Replacements at a nanobody interface with an Arm DNA-binding domain

A protein surface that mixes hydrocarbon with charge poses a double problem: a partner must cover the greasy side chains without leaving polar groups stranded. The target here, an Arm DNA-binding domain-containing protein from Bacteroidota, offered such a surface, with nonpolar residues on a helix and neighboring strands, bordered by lysines and arginine. All structures and outcomes described here were computed and remain unverified by experiment.

Target sequence: MLESSFGLTFFLKVPKKPKKMRFIYFRVTVDGIPKETSTKRKWDIERWNQETGRAIGTKEDARSINNFLESLSNKIANAKTDLISNDITVTTERVSSKNKP

Starting nanobody sequence: QVQLVEYGGGSVQAGGYLRLSCVASGSISRIFYMGWYRQAPGKERELVASILSGFDAEYADSVKGRFTISRDNAKNTVYLQMNSLKPEDTAVYYCAAELMFGDDELYWGQGTQVTVSS

The predicted pose of the binder on its target:
Amino acid sequence: MLESSFGLTFFLKVPKKPKKMRFIYFRVTVDGIPKETSTKRKWDIERWNQETGRAIGTKEDARSINNFLESLSNKIANAKTDLISNDITVTTERVSSKNKP
Amino acid sequence: QVQLVEYGGGSVQAGGYLRLSCVASGSISRIFYMGWYRQAPGKERELVASILSGFDAEYADSVKGRFTISRDNAKNTVYLQMNSLKPEDTAVYYCAAELMFGDDELYWGQGTQVTVSS
């Protein structure tokens, strides 16, 4: 029986120059190998809670982005079996993270 | 893995309209992102409009209110309706797709020329 670990985190990618608006990325970790993908959405660093991986506040824009992040989380969770059974992550998971190209 | 083919480019007078389409084929089940980019002579390729699977569209400020991206999942096709065209919209338009966890790679179509005459 093949067991795979699976983690999901949303975060704002830190730019080299200080910027208020940053791209929201997600990181999926399968068997210790992380992969990141941009959501192509930007958010205000001052309105972001890193502990929850969600926007802060009750304004329409914060509610909209949080609904988007929740929906994306669900889609990724539902795709878990496909991600494990397809070739998307399996070969790179055999490589130690310290030897990442 | 994913092949993209653009259709619908051409020449049009300012104020006119065109509709582009992009048909995806191959290993399309993991397509997470589809978008339209354009590259004018002497400029970098820039995002025009994009759509994530199951989510709202995003647009560049320069095309908001004039361009509309839409998707027909049954045909694996994304469209770009371009209205109120201006000479500055002249560019090669490229369809792009990104697979979930595709290691920062976009798959690109060959491009279709859009020319807007004043």

Residues are numbered sequentially along each chain, without an antibody numbering scheme. Initially, the binder's Phe32 and Tyr33 (CDR1), Leu52 and Phe55 (CDR2), and Met100 and Phe101 (CDR3) supplied the packing, while its Glu58, Glu98 and Asp103 paired with target Arg41, Lys40 and Lys35, respectively. Each variant was compared with the parent, the best design up to that point.

Consider p.Tyr33Ala/p.Gly54Ile/p.Met100Ile, which worsened predicted binding. Binder Tyr33 had rested against target Lys40, Met100 had lain against helical Ile76, and Gly54 had grazed Lys75. Removing a ring and introducing branched side chains may have spoiled the fit, but the variant could not be placed reliably. The parent was kept.

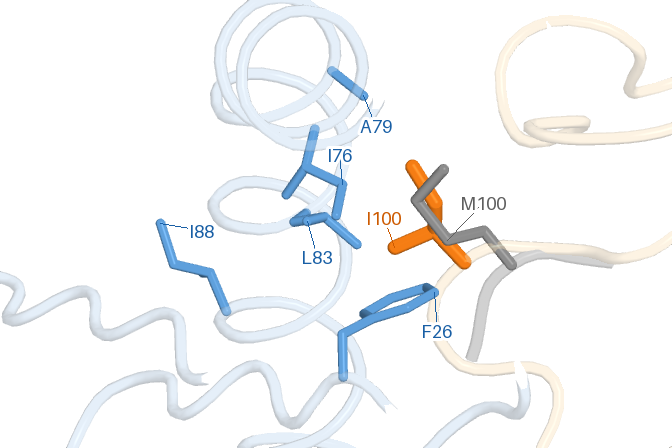
The binder's p.Met100Ile near target Phe26, Ile76 and Ala79, with the old side chain gray, the new one orange and target residues blue. Throughout, dashed lines are the polar contacts of just the one model drawn; the text goes by what most predictions agree on, which may be fewer bonds.

The p.Arg30His/p.Phe55Met/p.Asp103Glu variant's predicted affinity decreased. Binder Phe55 had spanned target Phe68, Ser71, Leu72 and Lys75, a helical patch that flexible methionine might cover less well. The other replacements changed a marginal contact with target Ile88 and lengthened the acid paired with Lys35. No dependable pose emerged to separate these effects.

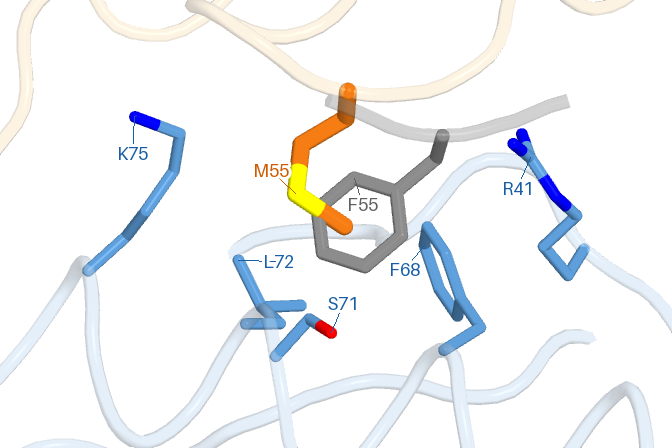
The binder's p.Phe55Met beside target Phe68, Ser71, Leu72 and Lys75.

For p.Gly54Arg/p.Phe55Asn, modelled affinity declined. Arginine brought positive charge near target Lys75, and asparagine offered a small polar amide to the patch that phenylalanine had covered. Either could have been costly, although the binding geometry was uncertain.

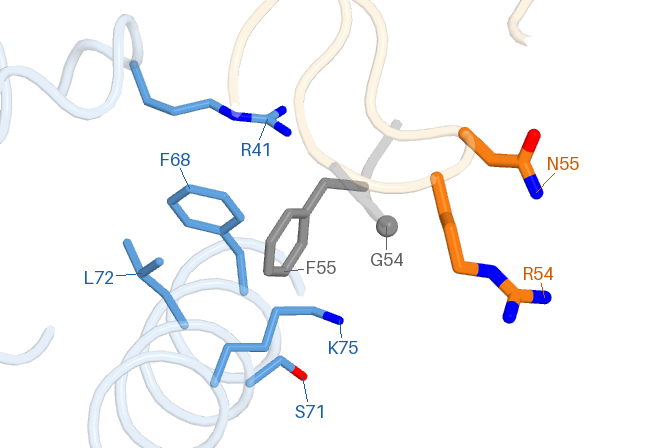
The binder's p.Gly54Arg/p.Phe55Asn, laid onto the parent's pose near target Phe68, Leu72 and Lys75.

The binder carrying p.Ile28Glu/p.Asp56Glu/p.Leu106Glu was predicted to outperform the parent, and replaced it. None of the new glutamates made a steady contact, and the backbone hydrogen bond from binder position 56 to target Arg41 disappeared. The pose shifted, however: binder Phe101 reached target Ile76, and binder Asp104 formed a backbone-to-backbone hydrogen bond with target Glu36. Added negative charge may have suited this basic surface, but the benefit appeared indirect.

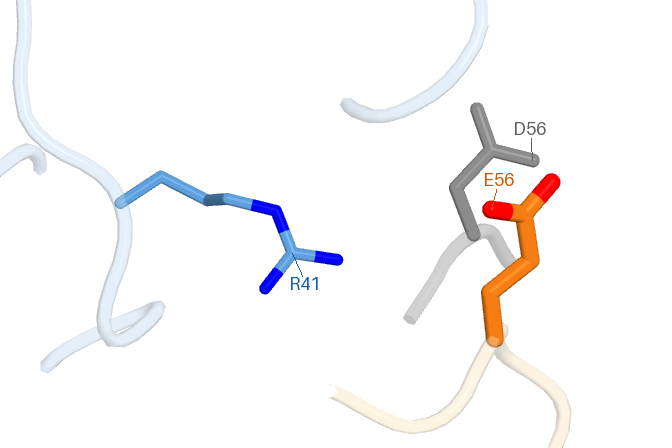
The binder's p.Asp56Glu near target Arg41.

With p.Glu56Asp/p.Ala57Thr/p.Asp103Gly, recognition of the target was expected to deteriorate sharply. Binder positions 56 and 57 had lacked stable contacts, whereas Asp103 had leaned on target Lys35 and hydrogen-bonded to the Glu36 backbone. Losing that side chain was a plausible cause, though no reliable complex was obtained.

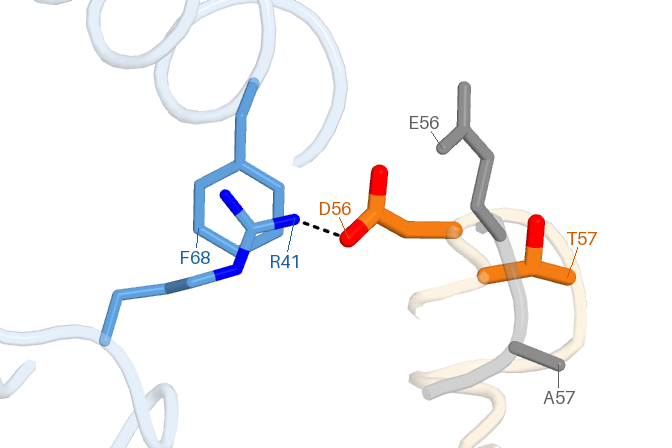
The binder's p.Glu56Asp/p.Ala57Thr near target Arg41 and Phe68.

Consider next p.Ser27Thr/p.Ser29Asn/p.Phe55Leu, which greatly worsened predicted binding and left the pose unresolved. Binder Ser27 had hydrogen-bonded to target Glu93, while Ser29 had no steady partner. Leucine preserved the nonpolar character of position 55 but lacked the flat ring that had covered target Phe68, Ser71 and Leu72, so shape may have mattered.

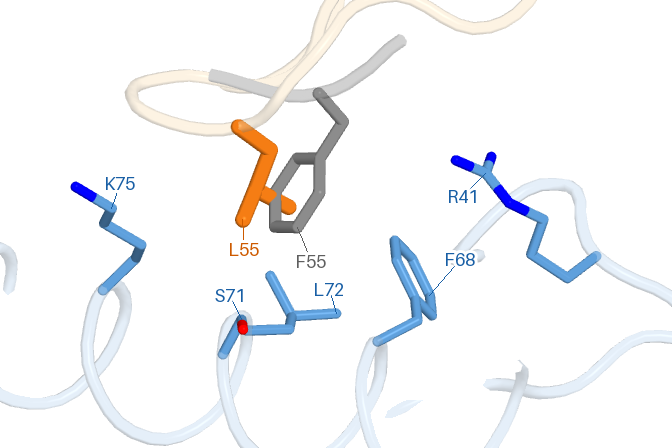
The binder's p.Phe55Leu beside target Phe68, Ser71 and Leu72.

The p.Ser29Gly/p.Phe55Tyr/p.Phe101Ser variant's computed affinity fell steeply, with no credible pose. Tyrosine added a hydroxyl at the helical patch, and serine removed the ring that had contacted target Val28, Ile76 and Ala79. That loss of nonpolar surface could have sufficed, so tyrosine could not be judged separately.

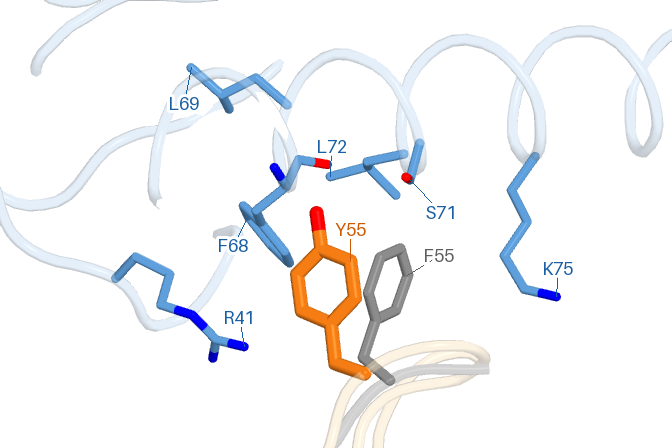
The binder's p.Phe55Tyr, laid onto the parent's pose near target Phe68, Leu72 and Lys75.

For p.Ser53Leu/p.Gly102Ser/p.Asp103Gly, predicted affinity declined greatly. In the parent, Ser53 had hydrogen-bonded to target Lys75, Gly102 had brushed Thr37, and Asp103 had held the strand at Lys35 and Glu36. Both CDR2 and CDR3 thus lost a polar side chain, and the variant found no convincing placement.

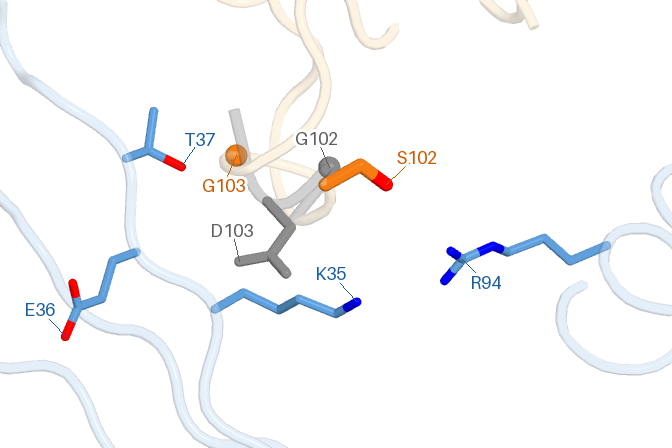
The binder's p.Gly102Ser/p.Asp103Gly near target Lys35, Glu36 and Thr37.

The binder carrying only p.Gly102Ser/p.Asp103Gly was also predicted to fall far short of the parent, again without a trustworthy pose. The CDR3 pair was therefore sufficient for a large loss. Moving the glycine may have altered the loop's preferred turn while removing the side chain that gripped the target strand.

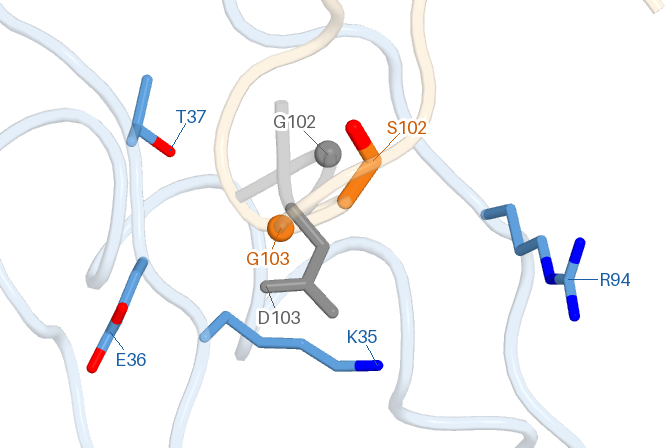
The binder's p.Gly102Ser/p.Asp103Gly beside target Lys35, Glu36, Thr37 and Arg94.

With p.Ser53Leu/p.Gly54Asp/p.Asp103Asn, recognition was expected to improve, and this variant became the parent. Binder Leu53 traded a hydrogen bond for packing against target Lys75, and Asp54 formed a salt bridge with the same lysine, a sensible arrangement around a hydrocarbon stem with a charged tip. Asn103 kept the contacts with target Lys35 and Glu36, suggesting that charge was dispensable there. Binder Phe55 also gained packing on Lys75, while Met100 reached target Ala79 and made a backbone hydrogen bond to Thr37. No single replacement could be credited.

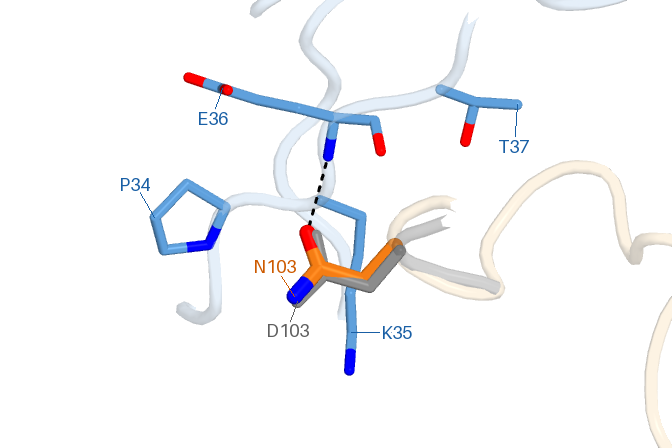
The binder's p.Asp103Asn beside target Lys35, Glu36 and Thr37.

Consider p.Tyr33Glu/p.Leu99Val, which made predicted binding much worse. Binder Glu33 formed a salt bridge with target Lys40 in place of ring packing, and Val99 lost a slight contact with Thr37. As the pose shifted, binder Met100 gave up Thr37 and Ile76, and Asn103 no longer packed on Lys35. The new ion pair apparently did not compensate.

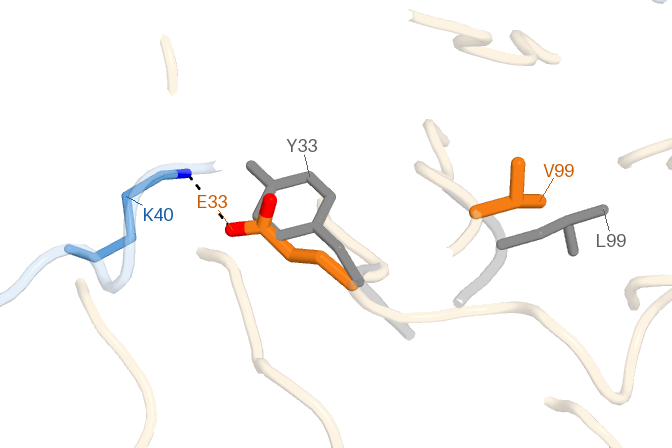
The binder's p.Tyr33Glu/p.Leu99Val near target Lys40, with the parent laid onto the variant's pose.

The p.Phe32Trp/p.Tyr33Leu/p.Asp104Glu variant's modelled affinity decreased. Binder Trp32 kept target Phe26 and reached Ile76 but lost Thr37, Thr39 and Leu72. Leu33 still touched Lys40. Asp104 had engaged target Tyr25, Glu36, Thr37 and Ser38, whereas the longer Glu104 bonded only to the Glu36 backbone. The shifted binder gained framework contacts with Lys40 but lost its Glu98 salt bridge and other CDR3 contacts, suggesting that the larger side chains fitted poorly.

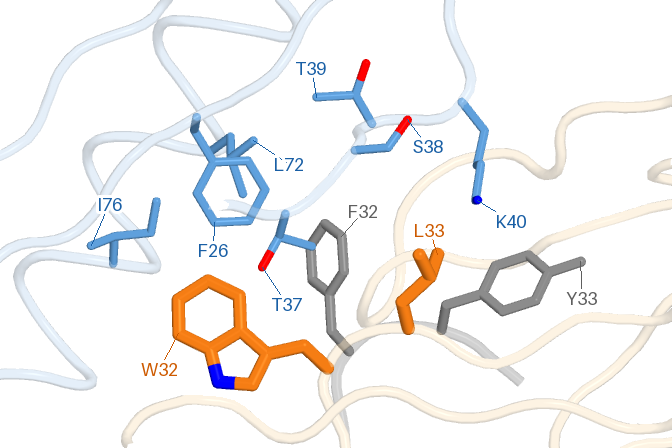
The binder's p.Phe32Trp/p.Tyr33Leu among target Phe26, Thr37, Lys40, Leu72 and Ile76.

For p.Tyr33His/p.Leu53Tyr, computed affinity dropped markedly. Binder His33 still lay against target Lys40, and Tyr53 reached Leu72 as well as Lys75. Other packing appeared as the pose moved, but binder Phe32 lost Leu72, Met100 lost its bond to Thr37, and Asn103 left Lys35. The new contacts seemingly came at the expense of better ones.

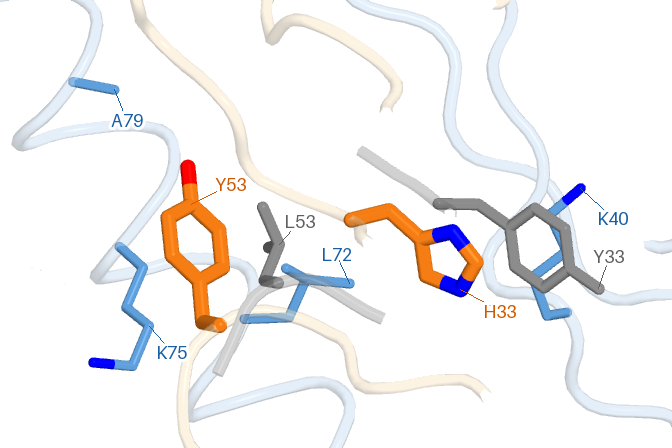
The binder's p.Tyr33His/p.Leu53Tyr near target Lys40, Leu72 and Lys75.

The binder carrying p.Phe55His/p.Phe101Trp was predicted to underperform the parent badly and could not be positioned with confidence. Histidine made the ring facing the helix more polar. Tryptophan enlarged one that had sat among target Val28, Val30, Ile76, Ala79 and Lys80, perhaps overfilling that space. Aromatic character alone seemed insufficient.

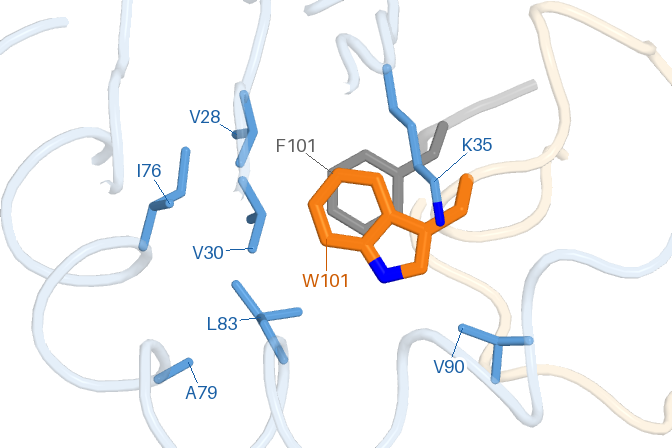
The binder's p.Phe101Trp among target Val28, Val30, Ile76 and Ala79.

With p.Leu99Val/p.Asn103Thr, recognition was expected to deteriorate severely. Binder Val99 only skimmed target Lys35, and Thr103 kept neither the packing on Lys35 nor the bond to Glu36. Neighboring Asp104 lost its hold on target Tyr25 and its backbone pairing with Glu36, although binder Arg30 gained contact with Leu83. Branching close to the backbone, at either position, may have disturbed CDR3.

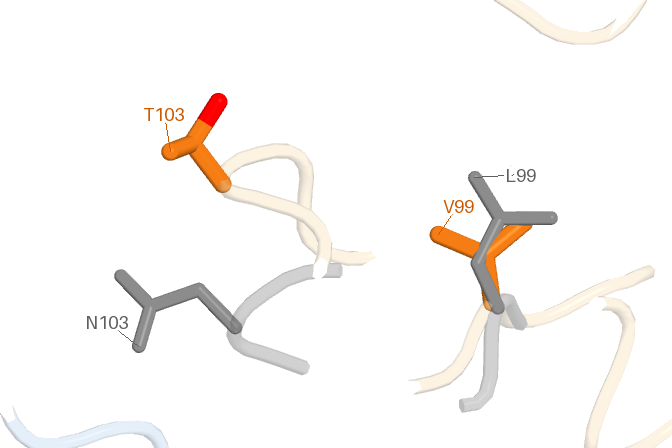
The binder's p.Leu99Val/p.Asn103Thr, with the parent laid onto the variant's pose and no target residue close enough to draw.

Consider p.Tyr33Arg/p.Leu52Trp, which weakened predicted binding greatly. Both original side chains had packed against target Lys40, and Leu52 had also touched Phe68. Arginine could have repelled the lysine and tryptophan could have crowded it, but no reliable pose supported either explanation.

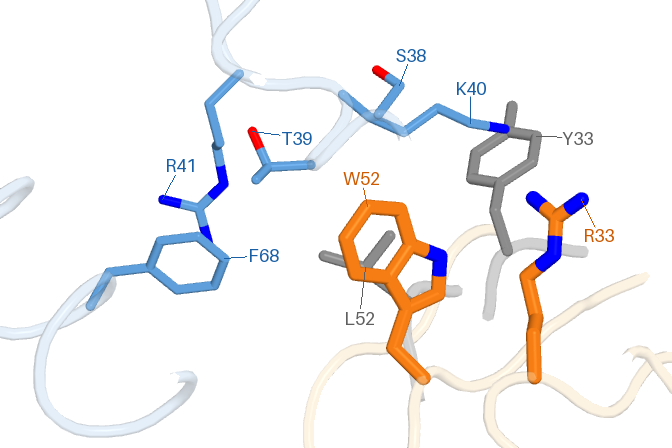
The binder's p.Tyr33Arg/p.Leu52Trp near target Thr39, Lys40, Arg41 and Phe68.

The p.Glu58Gln/p.Glu98Leu variant's predicted affinity increased, and both replacements were kept. The binder's salt bridges to target Arg41 and Lys40 vanished. Gln58 only grazed those residues, and Leu98 lightly touched Thr37, Ser38 and Lys40. These contacts did not explain the gain, though neutral side chains may have cost less to strip of water.

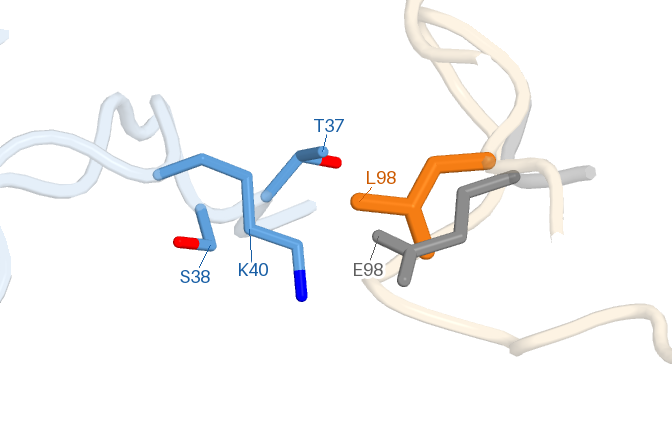
The binder's p.Glu98Leu near target Thr37, Ser38 and Lys40.

This last variant was the best overall. It combined p.Ile28Glu/p.Asp56Glu/p.Leu106Glu, p.Ser53Leu/p.Gly54Asp/p.Asp103Asn and p.Glu58Gln/p.Glu98Leu, and was predicted to bind far better than the starting nanobody, with moderate confidence in the interface.

Final sequence: QVQLVEYGGGSVQAGGYLRLSCVASGSESRIFYMGWYRQAPGKERELVASILLDFEAQYADSVKGRFTISRDNAKNTVYLQMNSLKPEDTAVYYCAALLMFGNDEEYWGQGTQVTVSS

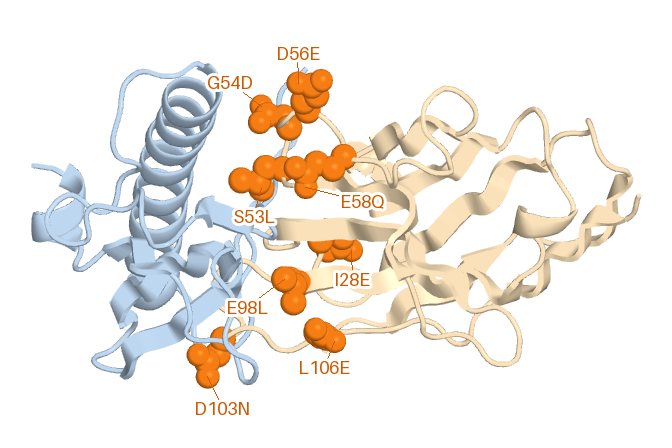
The final complex, with the target pale blue, the binder pale orange and side chains that differ from the start as orange spheres.

Although replacements were never tested singly, the predictions favored a consistent arrangement. Binder Phe32, Phe55 and Phe101, with Met100, covered the nonpolar surface: Phe32 at target Phe26 and Leu72, Phe55 along the helix from Phe68 to Lys75, and the CDR3 pair around Val28, Val30, Ile76 and Ala79. Target Lys75 was well served by leucine at binder position 53 and aspartate at 54, and Lys40 by the ring of Tyr33. The strand from Lys35 to Ser38 suited short hydrogen-bonding side chains, Asn or Asp at binder position 103 and Asp at 104, preceded by Gly102. The predictions disfavored variants that resized the phenylalanines or made them polar, replaced Tyr33, put valine at 99, or put glycine or threonine at 103. Salt bridges to target Lys40 and Arg41 appeared expendable, and new contacts did not pay when CDR3 lost its hold on the strand.